# A helical minibinder against an Actinomycetota nucleotidyltransferase domain

The target was a polymerase beta nucleotidyltransferase domain-containing protein from Actinomycetota, possibly a single domain of a longer chain. The binder was an 87-residue minibinder. All structures and binding outcomes here were computed, with no affinity measurements behind them.

Target sequence: MIVVIPGALRGEIIDVLRGAGARFAFLHGSRASGACRPDSDVDVAAWWPGRAPQSFDVLLPPCVDLMVLNHAPLELAGRVALGGVLLFDDDPPARVHWVATTRKIYADELPRIRRSHREFMESMLRGR

Starting design: MSPEEVREQKEAIKAILAYIRPLLRSIRRLVARVGSPAAAATLRRLEAKTRRAERDSDSEDPEYLDRLFVHLLKIASDLEQLEARLR

Predicted structure:
């Protein structure tokens, strides 16, 4: 997986997230899968000790889409824990713990998550 | 991903969009009542992301459809949090 973002933008993202109190962050999403375009969103996920902000409370450049891992649905957090590319890590014990814990919970819940998606789609197909 | 699985993923995307549309209408009314410029800006960004995702939902690429579904789930989560903030 190749992640391509300009160095100045990368530095700004890290500075803002650190200033807001985040301890570690990842790149994820569509930019993590290949070549970037200037108009593509930069998908970033970050984690806070204790009380975390909402994503829209953190002032980032408009092209950056922030996910707050503390509040994220398990489907989203699990995907980041499995495939996210580390941007910075100011608390390696917290990051290791979060990744390991999230991966375990996600794996335990994955059959239920998949069943729920199927049930939802089957309901839509039947019309009621 | 088989052709049936692609079709099912497209239907899931349509369903989450159908969930998002009434939520956007509710939040528009809340933003207008509260009068918060910050909330209005957040709503505009989420609306733009939703419109972009809807245009892209015609893809036949299974990996792209999976990423699109994840993106829409994130949009829905942000909208729910914005609604809770304004209520």
């Amino acid at each position: 997986m190749i992640v391509v973002i300009p160095g100045a933008l990368r530095g700004e993202i890290i500075d803002v997230l650190r200033g807001a109190g985040a301890r570690f962050a990842f790149l994820h999403g569509s930019r993590a899968s290949g070549a970037c375009r200037p108009d593509s969103d930069v998908d970033v996920a970050a984690w806070w000790p204790g009380r975390a902000p909402q994503s829209f409370d953190v002032l980032l450049p408009p092209c950056v889409d922030l996910m707050v891992l503390n509040h994220a649905p398990l489907e989203l957090a699990g995907r980041v824990a499995l495939g996210g590319v580390l941007l910075f890590d100011d608390d390696p014990p917290a990051r290791v713990h979060w990744v390991a814990t999230t991966r375990k919970i996600y794996a335990d819940e994955l059959p239920r998550i998949r069943r729920s998606h199927r049930e939802f789609m089957e309901s839509m197909l039947r019309g009621r | 991903m088989s052709p049936e699985e692609v079709r099912e993923q497209k239907e899931a995307i349509k369903a989450i969009l159908a969930y998002i549309r009434p939520l956007l209408r509710s939040i528009r009314r809340l933003v207008a009542r509260v009068g918060s410029p910050a909330a209005a800006a957040t709503l505009r960004r989420l609306e733009a992301k939703t419109r972009r995702a809807e245009r892209d939902s015609d893809s036949e690429d299974p990996e792209y459809l999976d990423r699109l579904f994840v993106h829409l789930l994130k949009i829905a989560s942000d909208l729910e949090q914005l609604e809770a903030r304004l209520r």

The starting design lay against the target mainly through helix 3. Binder V70 and L73 covered a helical patch formed by target E75, L76 and R79, with binder D66 pairing with that arginine. Binder K74 reached a target strand, forming a salt bridge with D65, hydrogen bonding to the L66 backbone and resting against M67. Farther along, binder Q81 and L82 joined T42 of helix 2 around target F56. Binder K49, R52 and R85 added salt bridges to target D65, D41 and D57, respectively.

Each variant was made from the running best, initially this design, and compared with it. All mutations were in the binder.

## Along helix 3

The first variant combined E8D and D78E, and was predicted to reduce affinity sharply. E8, on helix 1, had no persistent partner. D78, on helix 3, had hydrogen bonded to target S55 while sitting near the like-charged target D65. The variant could not be placed reliably on the target. A longer acid at 78 may have spoiled the hydrogen bond or increased repulsion, but aspartate also favors helices less than glutamate, so either mutation could have contributed.

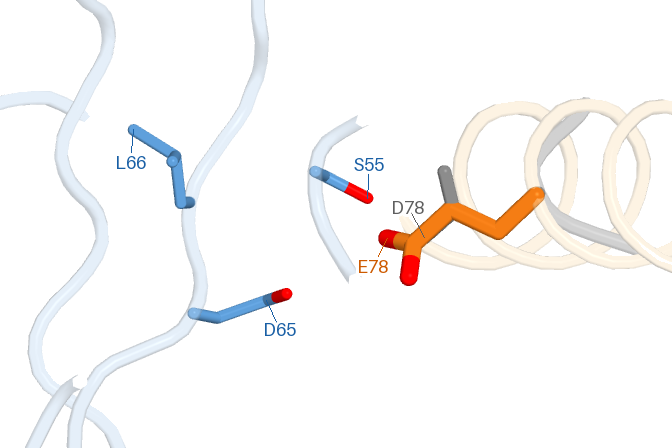
D78E near target S55, D65 and L66, with the variant overlaid on the earlier pose, the old side chain gray, the new one orange and target residues blue. The close-ups each come from a single predicted structure, whose polar contacts are dashed; the text counts only contacts that most of the models share.

With L73S alone, the modelled complex weakened greatly. The leucine had lain against target L76 and the side chain of E75, and the serine variant had no dependable binding pose. Serine is too small and polar to cover such a surface, which suggested that this hydrophobic contact anchored the middle of helix 3.

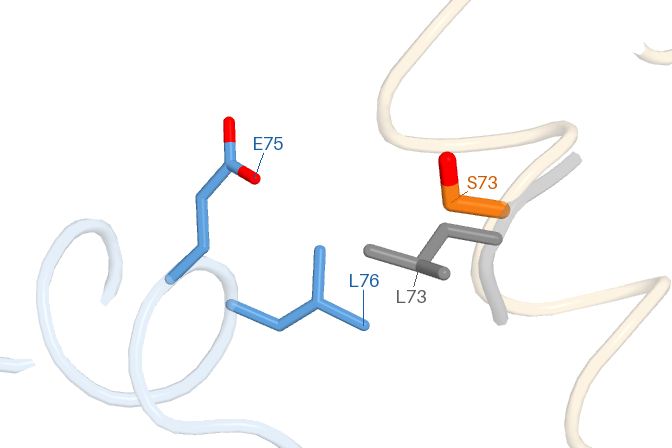
L73S beside target E75 and L76.

The predicted effect of R85N was unfavorable. Near the end of helix 3, the arginine had formed a salt bridge with target D57. The shorter, neutral asparagine leaned on target F56 instead, and binder Q81 lost its packing against target Q54. The new contact apparently did not repay the loss of the charge pair.

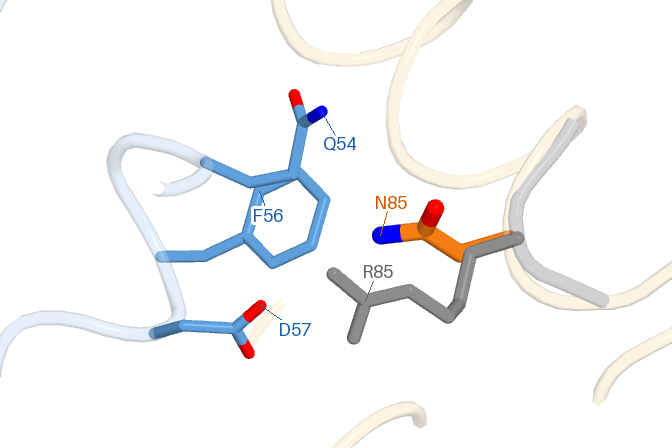
R85N with target Q54, F56 and D57.

## Helix 1 and the acidic strands and loop

Next came E8L with R52V, a pair predicted to lower affinity steeply. E8 had no lasting contact to lose, whereas R52, on helix 2, had paired with D41 in a target loop. No trustworthy pose emerged. Valine cannot make that salt bridge and is a poorer helix former, making R52V a plausible cause, though it was not tested alone.

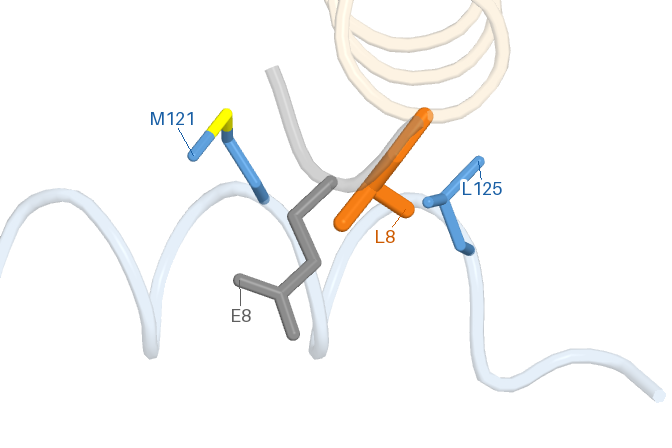
E8L near target M121 and L125.

When A12H and K74F were introduced together, the computed complex became much weaker. A12, on helix 1, had only grazed target M121, while K74 had engaged target D65, L66 and M67. This variant also lacked a reliable placement. Phenylalanine offers neither the charge nor the hydrogen bond donor of lysine, and histidine may have been too bulky at 12, but the two effects could not be separated.

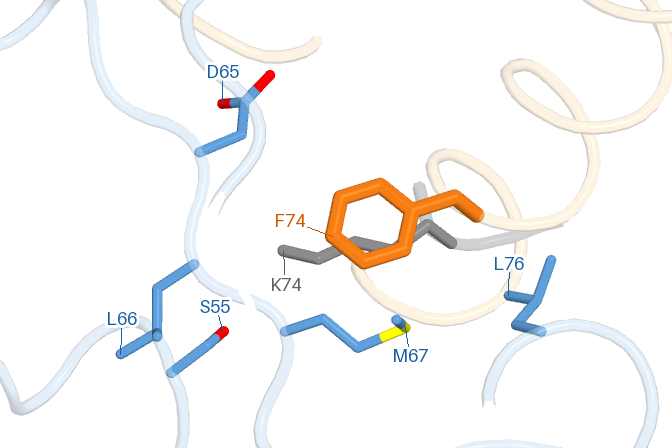
K74F among target S55, D65, L66, M67 and L76.

For E8Y with R45L, the expected effect on binding was unfavorable. The tyrosine reached target M121 where glutamate had found no steady partner, and binder Y19 gained contact with target F120. On helix 2, leucine gave up the faint contact of R45 with target F56. These contacts did not explain the decline, but they showed that added packing need not improve a design.

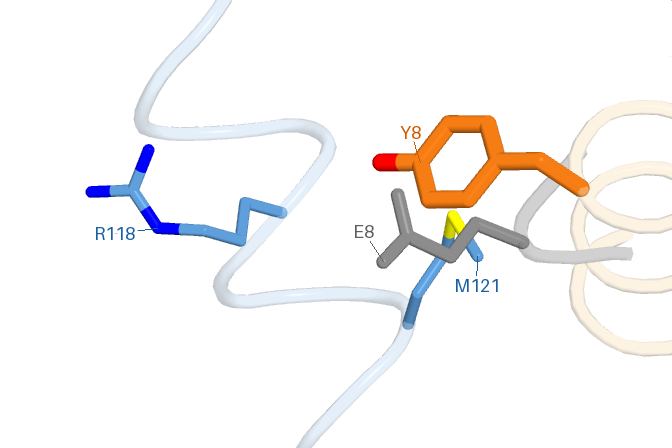
E8Y near target R118 and M121.

The double tryptophan variant, V70W with K74W, was predicted to reduce affinity. V70 had touched target L76 and R79, whereas W70 lay against E75, L76 and H117. W74 met target M67 and L76 but lost the salt bridge to D65 and the hydrogen bond to L66. Binder D78 was no longer close to target D65. Neither that relief nor the larger hydrophobic surfaces seemed to compensate for the lost polar contacts, although bulk at 70 may have carried its own cost.

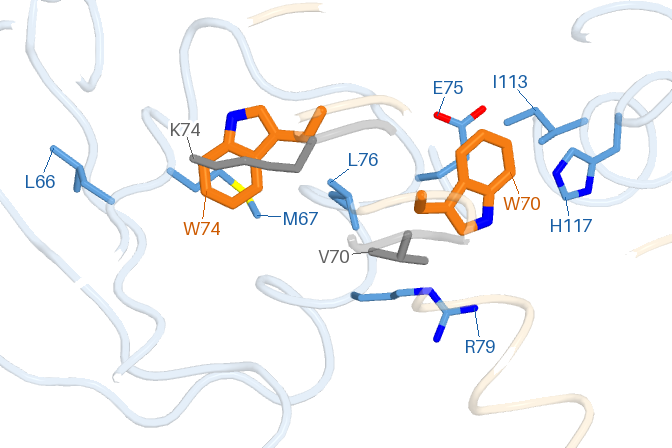
V70W and K74W with target L66, M67, E75, L76, R79 and H117.

## The F120 helix and the hydrophobic patches

Owing to I16M and R67E together, the modelled complex strengthened, and this variant became the running best. On helix 1, I16 had scarcely reached target F120. The longer, more flexible methionine settled against the ring, as did binder Y19. On helix 3, glutamate kept the contact that R67 had made with target S30, despite the reversed charge. Better coverage of F120 was a reasonable explanation, but neither mutation was isolated, and the Y19 contact had also appeared in the less favorable E8Y and R45L variant.

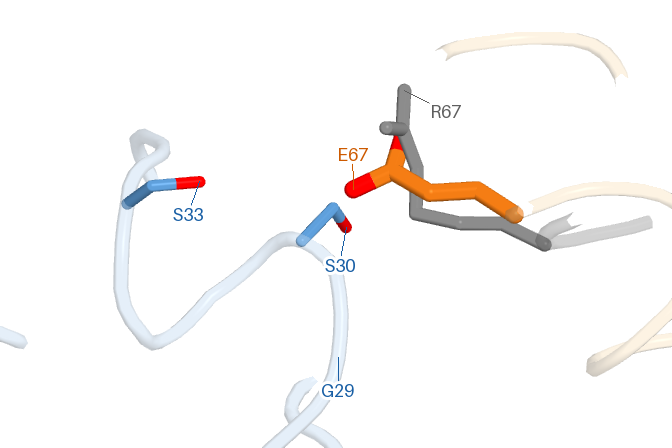
R67E beside target G29, S30 and S33.

On this new background, L73S with L82M had a strongly unfavorable predicted effect. L73 had covered target E75 and L76, and L82 had rested on target F56. The variant had no convincing pose. Since L73S alone had done the same to the starting design, it was probably sufficient here, and little could be learned about methionine at 82.

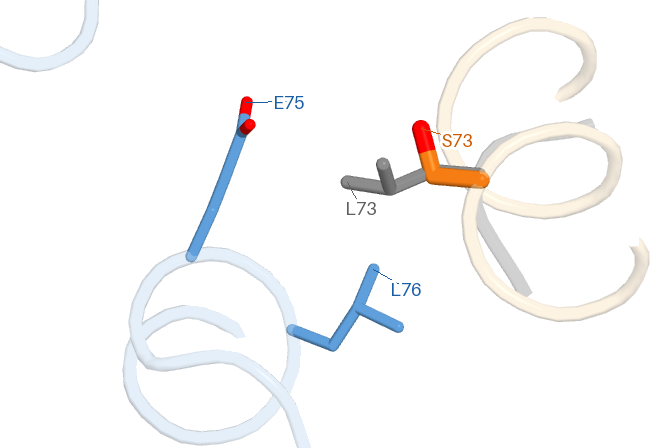
L73S next to target E75 and L76.

F69L with L82A was expected to cut affinity substantially. On helix 3, F69 had lain against target H117, which leucine only brushed, while A82 still touched target F56. The binder shifted. Its K49 gained packing against target D65, but helix 1 lost the contacts of E11 and A15 with target M121 and of Y19 with target F120. Shrinking these side chains may have removed support that held helix 1 in place, though the share of each was unclear.

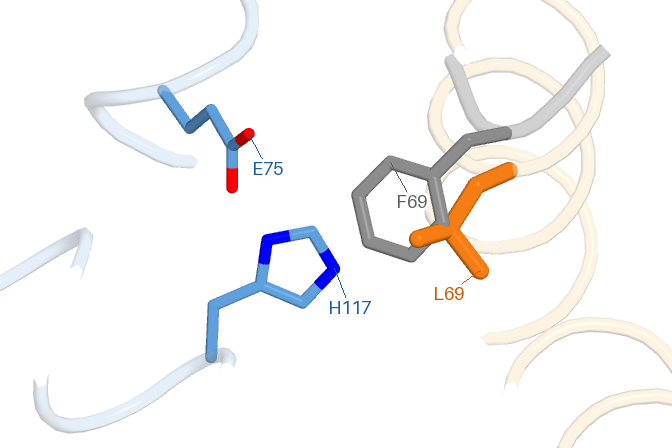
F69L with target E75 and H117.

## The strand at D65 and the M121 contact

With the charge-preserving pair D66E and K74R, the computed complex weakened markedly. Binder E66 kept the salt bridge to target R79. R74 retained the lysine's contacts, which by then included target L76, and added a salt bridge to target D43 and a hydrogen bond to the D65 backbone. Binder R45 also paired with target D65, while binder E11 and E67 lost contact with target M121 and S30, respectively. The contacts did not account for so large a drop. The longer side chains may have strained the fit, but that remained conjecture.

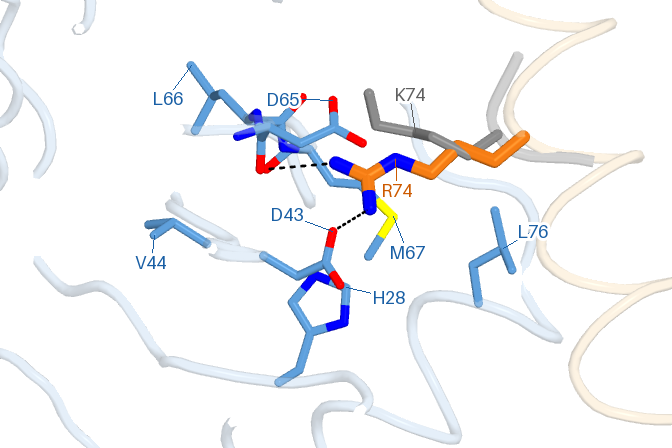
K74R with target D43, D65, L66, M67 and L76.

K74A, made alone, was unfavorable for predicted binding. Alanine lost the lysine's links to target D65, L66 and M67 and only skimmed L76. Binder K49 also lost a salt bridge to target D41, and binder E67 lost touch with target S30. This was the clearest evidence for the value of K74, whose hydrocarbon stem and charged tip appeared to suit a site that was partly hydrophobic and partly acidic.

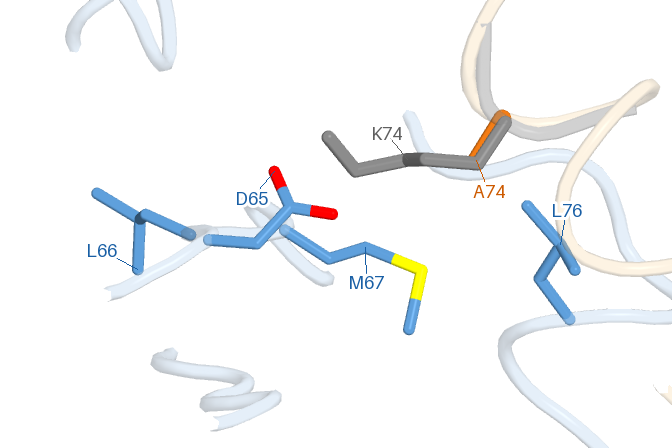
K74A facing target D65, L66, M67 and L76.

A12S was predicted to be roughly neutral for affinity and was not kept. Serine, like alanine, made only glancing contact with target M121. Binder Y19 gained contact with target R128, while binder E11 and E67 lost theirs with target M121 and S30. Position 12 seemed peripheral enough to tolerate a small polar group.

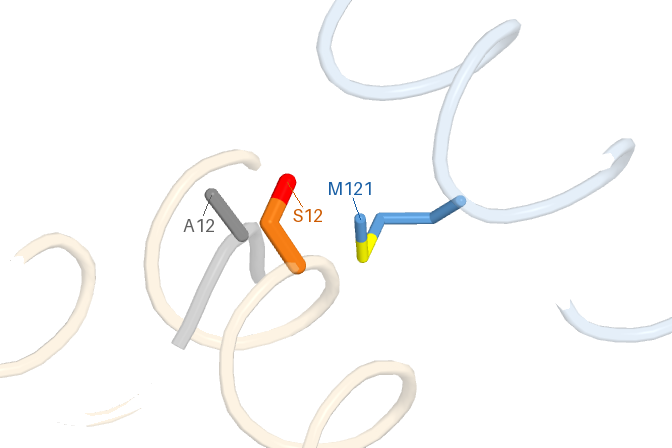
A12S near target M121.

Following H71S and K74M, both on helix 3, the modelled complex weakened. Serine lost the marginal contact of binder H71 with target D43. Methionine preserved packing against target M67 and L76 but could not bond to D65 or the L66 backbone. The pose moved, separating binder A15, Y19 and L73 from target M121, F120 and E75, respectively. Although H71S may have contributed, the result fitted the idea that hydrophobic contact at 74 was insufficient.

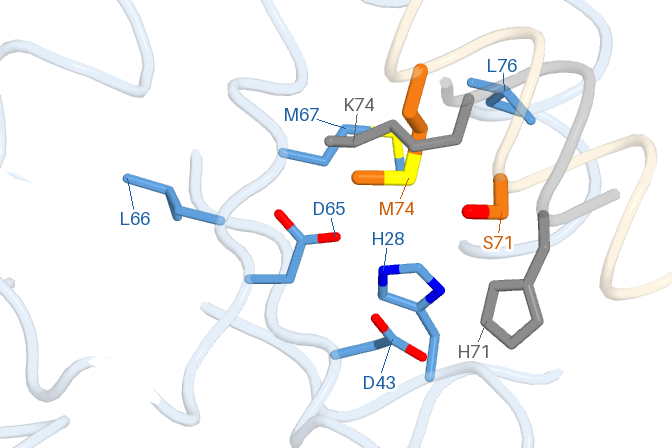
K74M and H71S with target D43, D65, L66, M67 and L76.

## Around R79 and F56

The computed effect of V70G was favorable, and it joined the running best. Valine had pressed against target R79, whereas glycine made only light contact with R79 and L76. Binder D66 gained a backbone hydrogen bond with target R79, and binder L73 reached target P73. Glycine usually destabilizes a helix, but removing the branched side chain may have let helix 3 seat more closely. That reading also fitted the earlier decline with tryptophan here, although K74W had accompanied it.

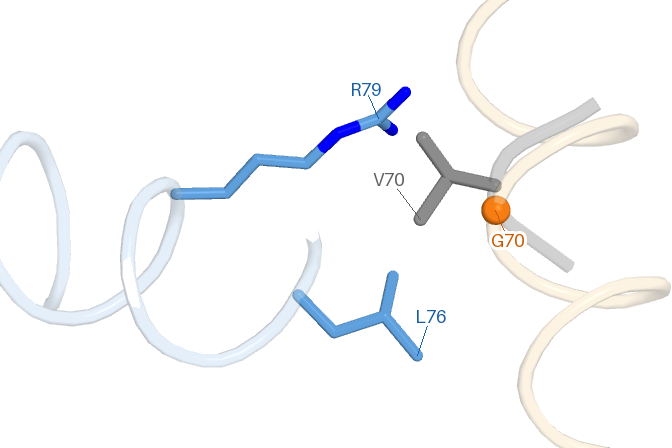
V70G beside target L76 and R79.

A12S with Q81H was predicted to enhance affinity, and both were carried forward. Serine loosened what had become a firmer contact between A12 and target M121, while binder K14 gained contact with target L125. Histidine gave up the hydrogen bond from Q81 to target Q54, but kept packing against Q54 and F56 and reached target H71. A flat ring plausibly suited these aromatic neighbors. Because A12S alone had been neutral, Q81H was the likelier source of the gain, though that comparison predated V70G.

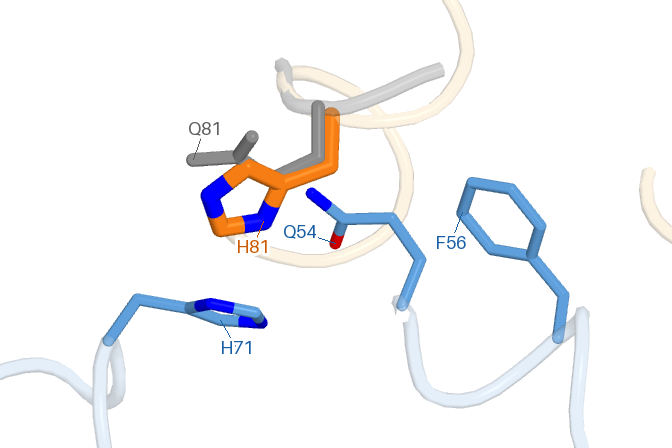
Q81H among target Q54, F56 and H71.

## What the target wants from a binder

The best design overall carried A12S, I16M, R67E, V70G and Q81H. It had a confidently modelled interface and was predicted to bind far better than the starting design.

Final design: MSPEEVREQKESIKAMLAYIRPLLRSIRRLVARVGSPAAAATLRRLEAKTRRAERDSDSEDPEYLDELFGHLLKIASDLEHLEARLR

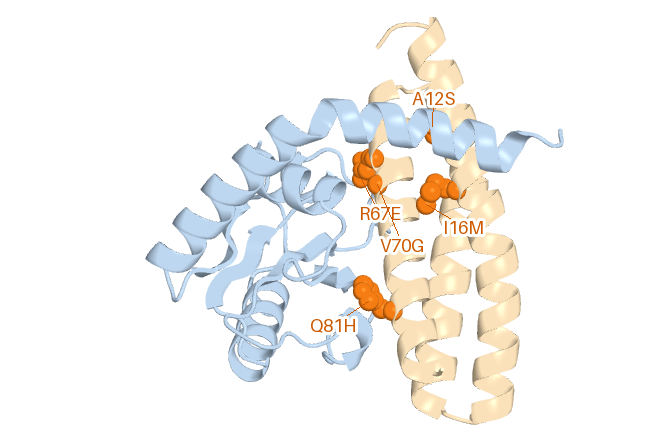
The whole final complex, with the target pale blue, the binder pale orange and side chains that differ from the start shown as orange spheres.

The predictions favored an interface centered on binder helix 3, with leucine at 73 against target P73, E75 and L76, and lysine at 74 spanning target D65, L66 and M67. They favored minimal bulk at 70 and arginine at 85 for target D57. With less certainty, because the mutations came in pairs, they supported histidine at 81 and leucine at 82 around target F56, and phenylalanine at 69 against target H117. The same caution applied to keeping binder R52, D66 and D78 opposite target D41, R79 and S55.

Helix 1 supplied a second surface, with binder M16 and Y19 on target F120, and binder E11, K14, A15 and A18 along the stretch from F120 to L125. Alanine or serine was acceptable at 12.

The predictions argued against a small polar residue at 73, loss of the charge pair at 85, and replacement of K74, since every variant that changed it fared worse, even the one with arginine. Extra bulk or extra contacts did not reliably help, and the modelled gains came with the central leucine and lysine left in place while the fit around them changed.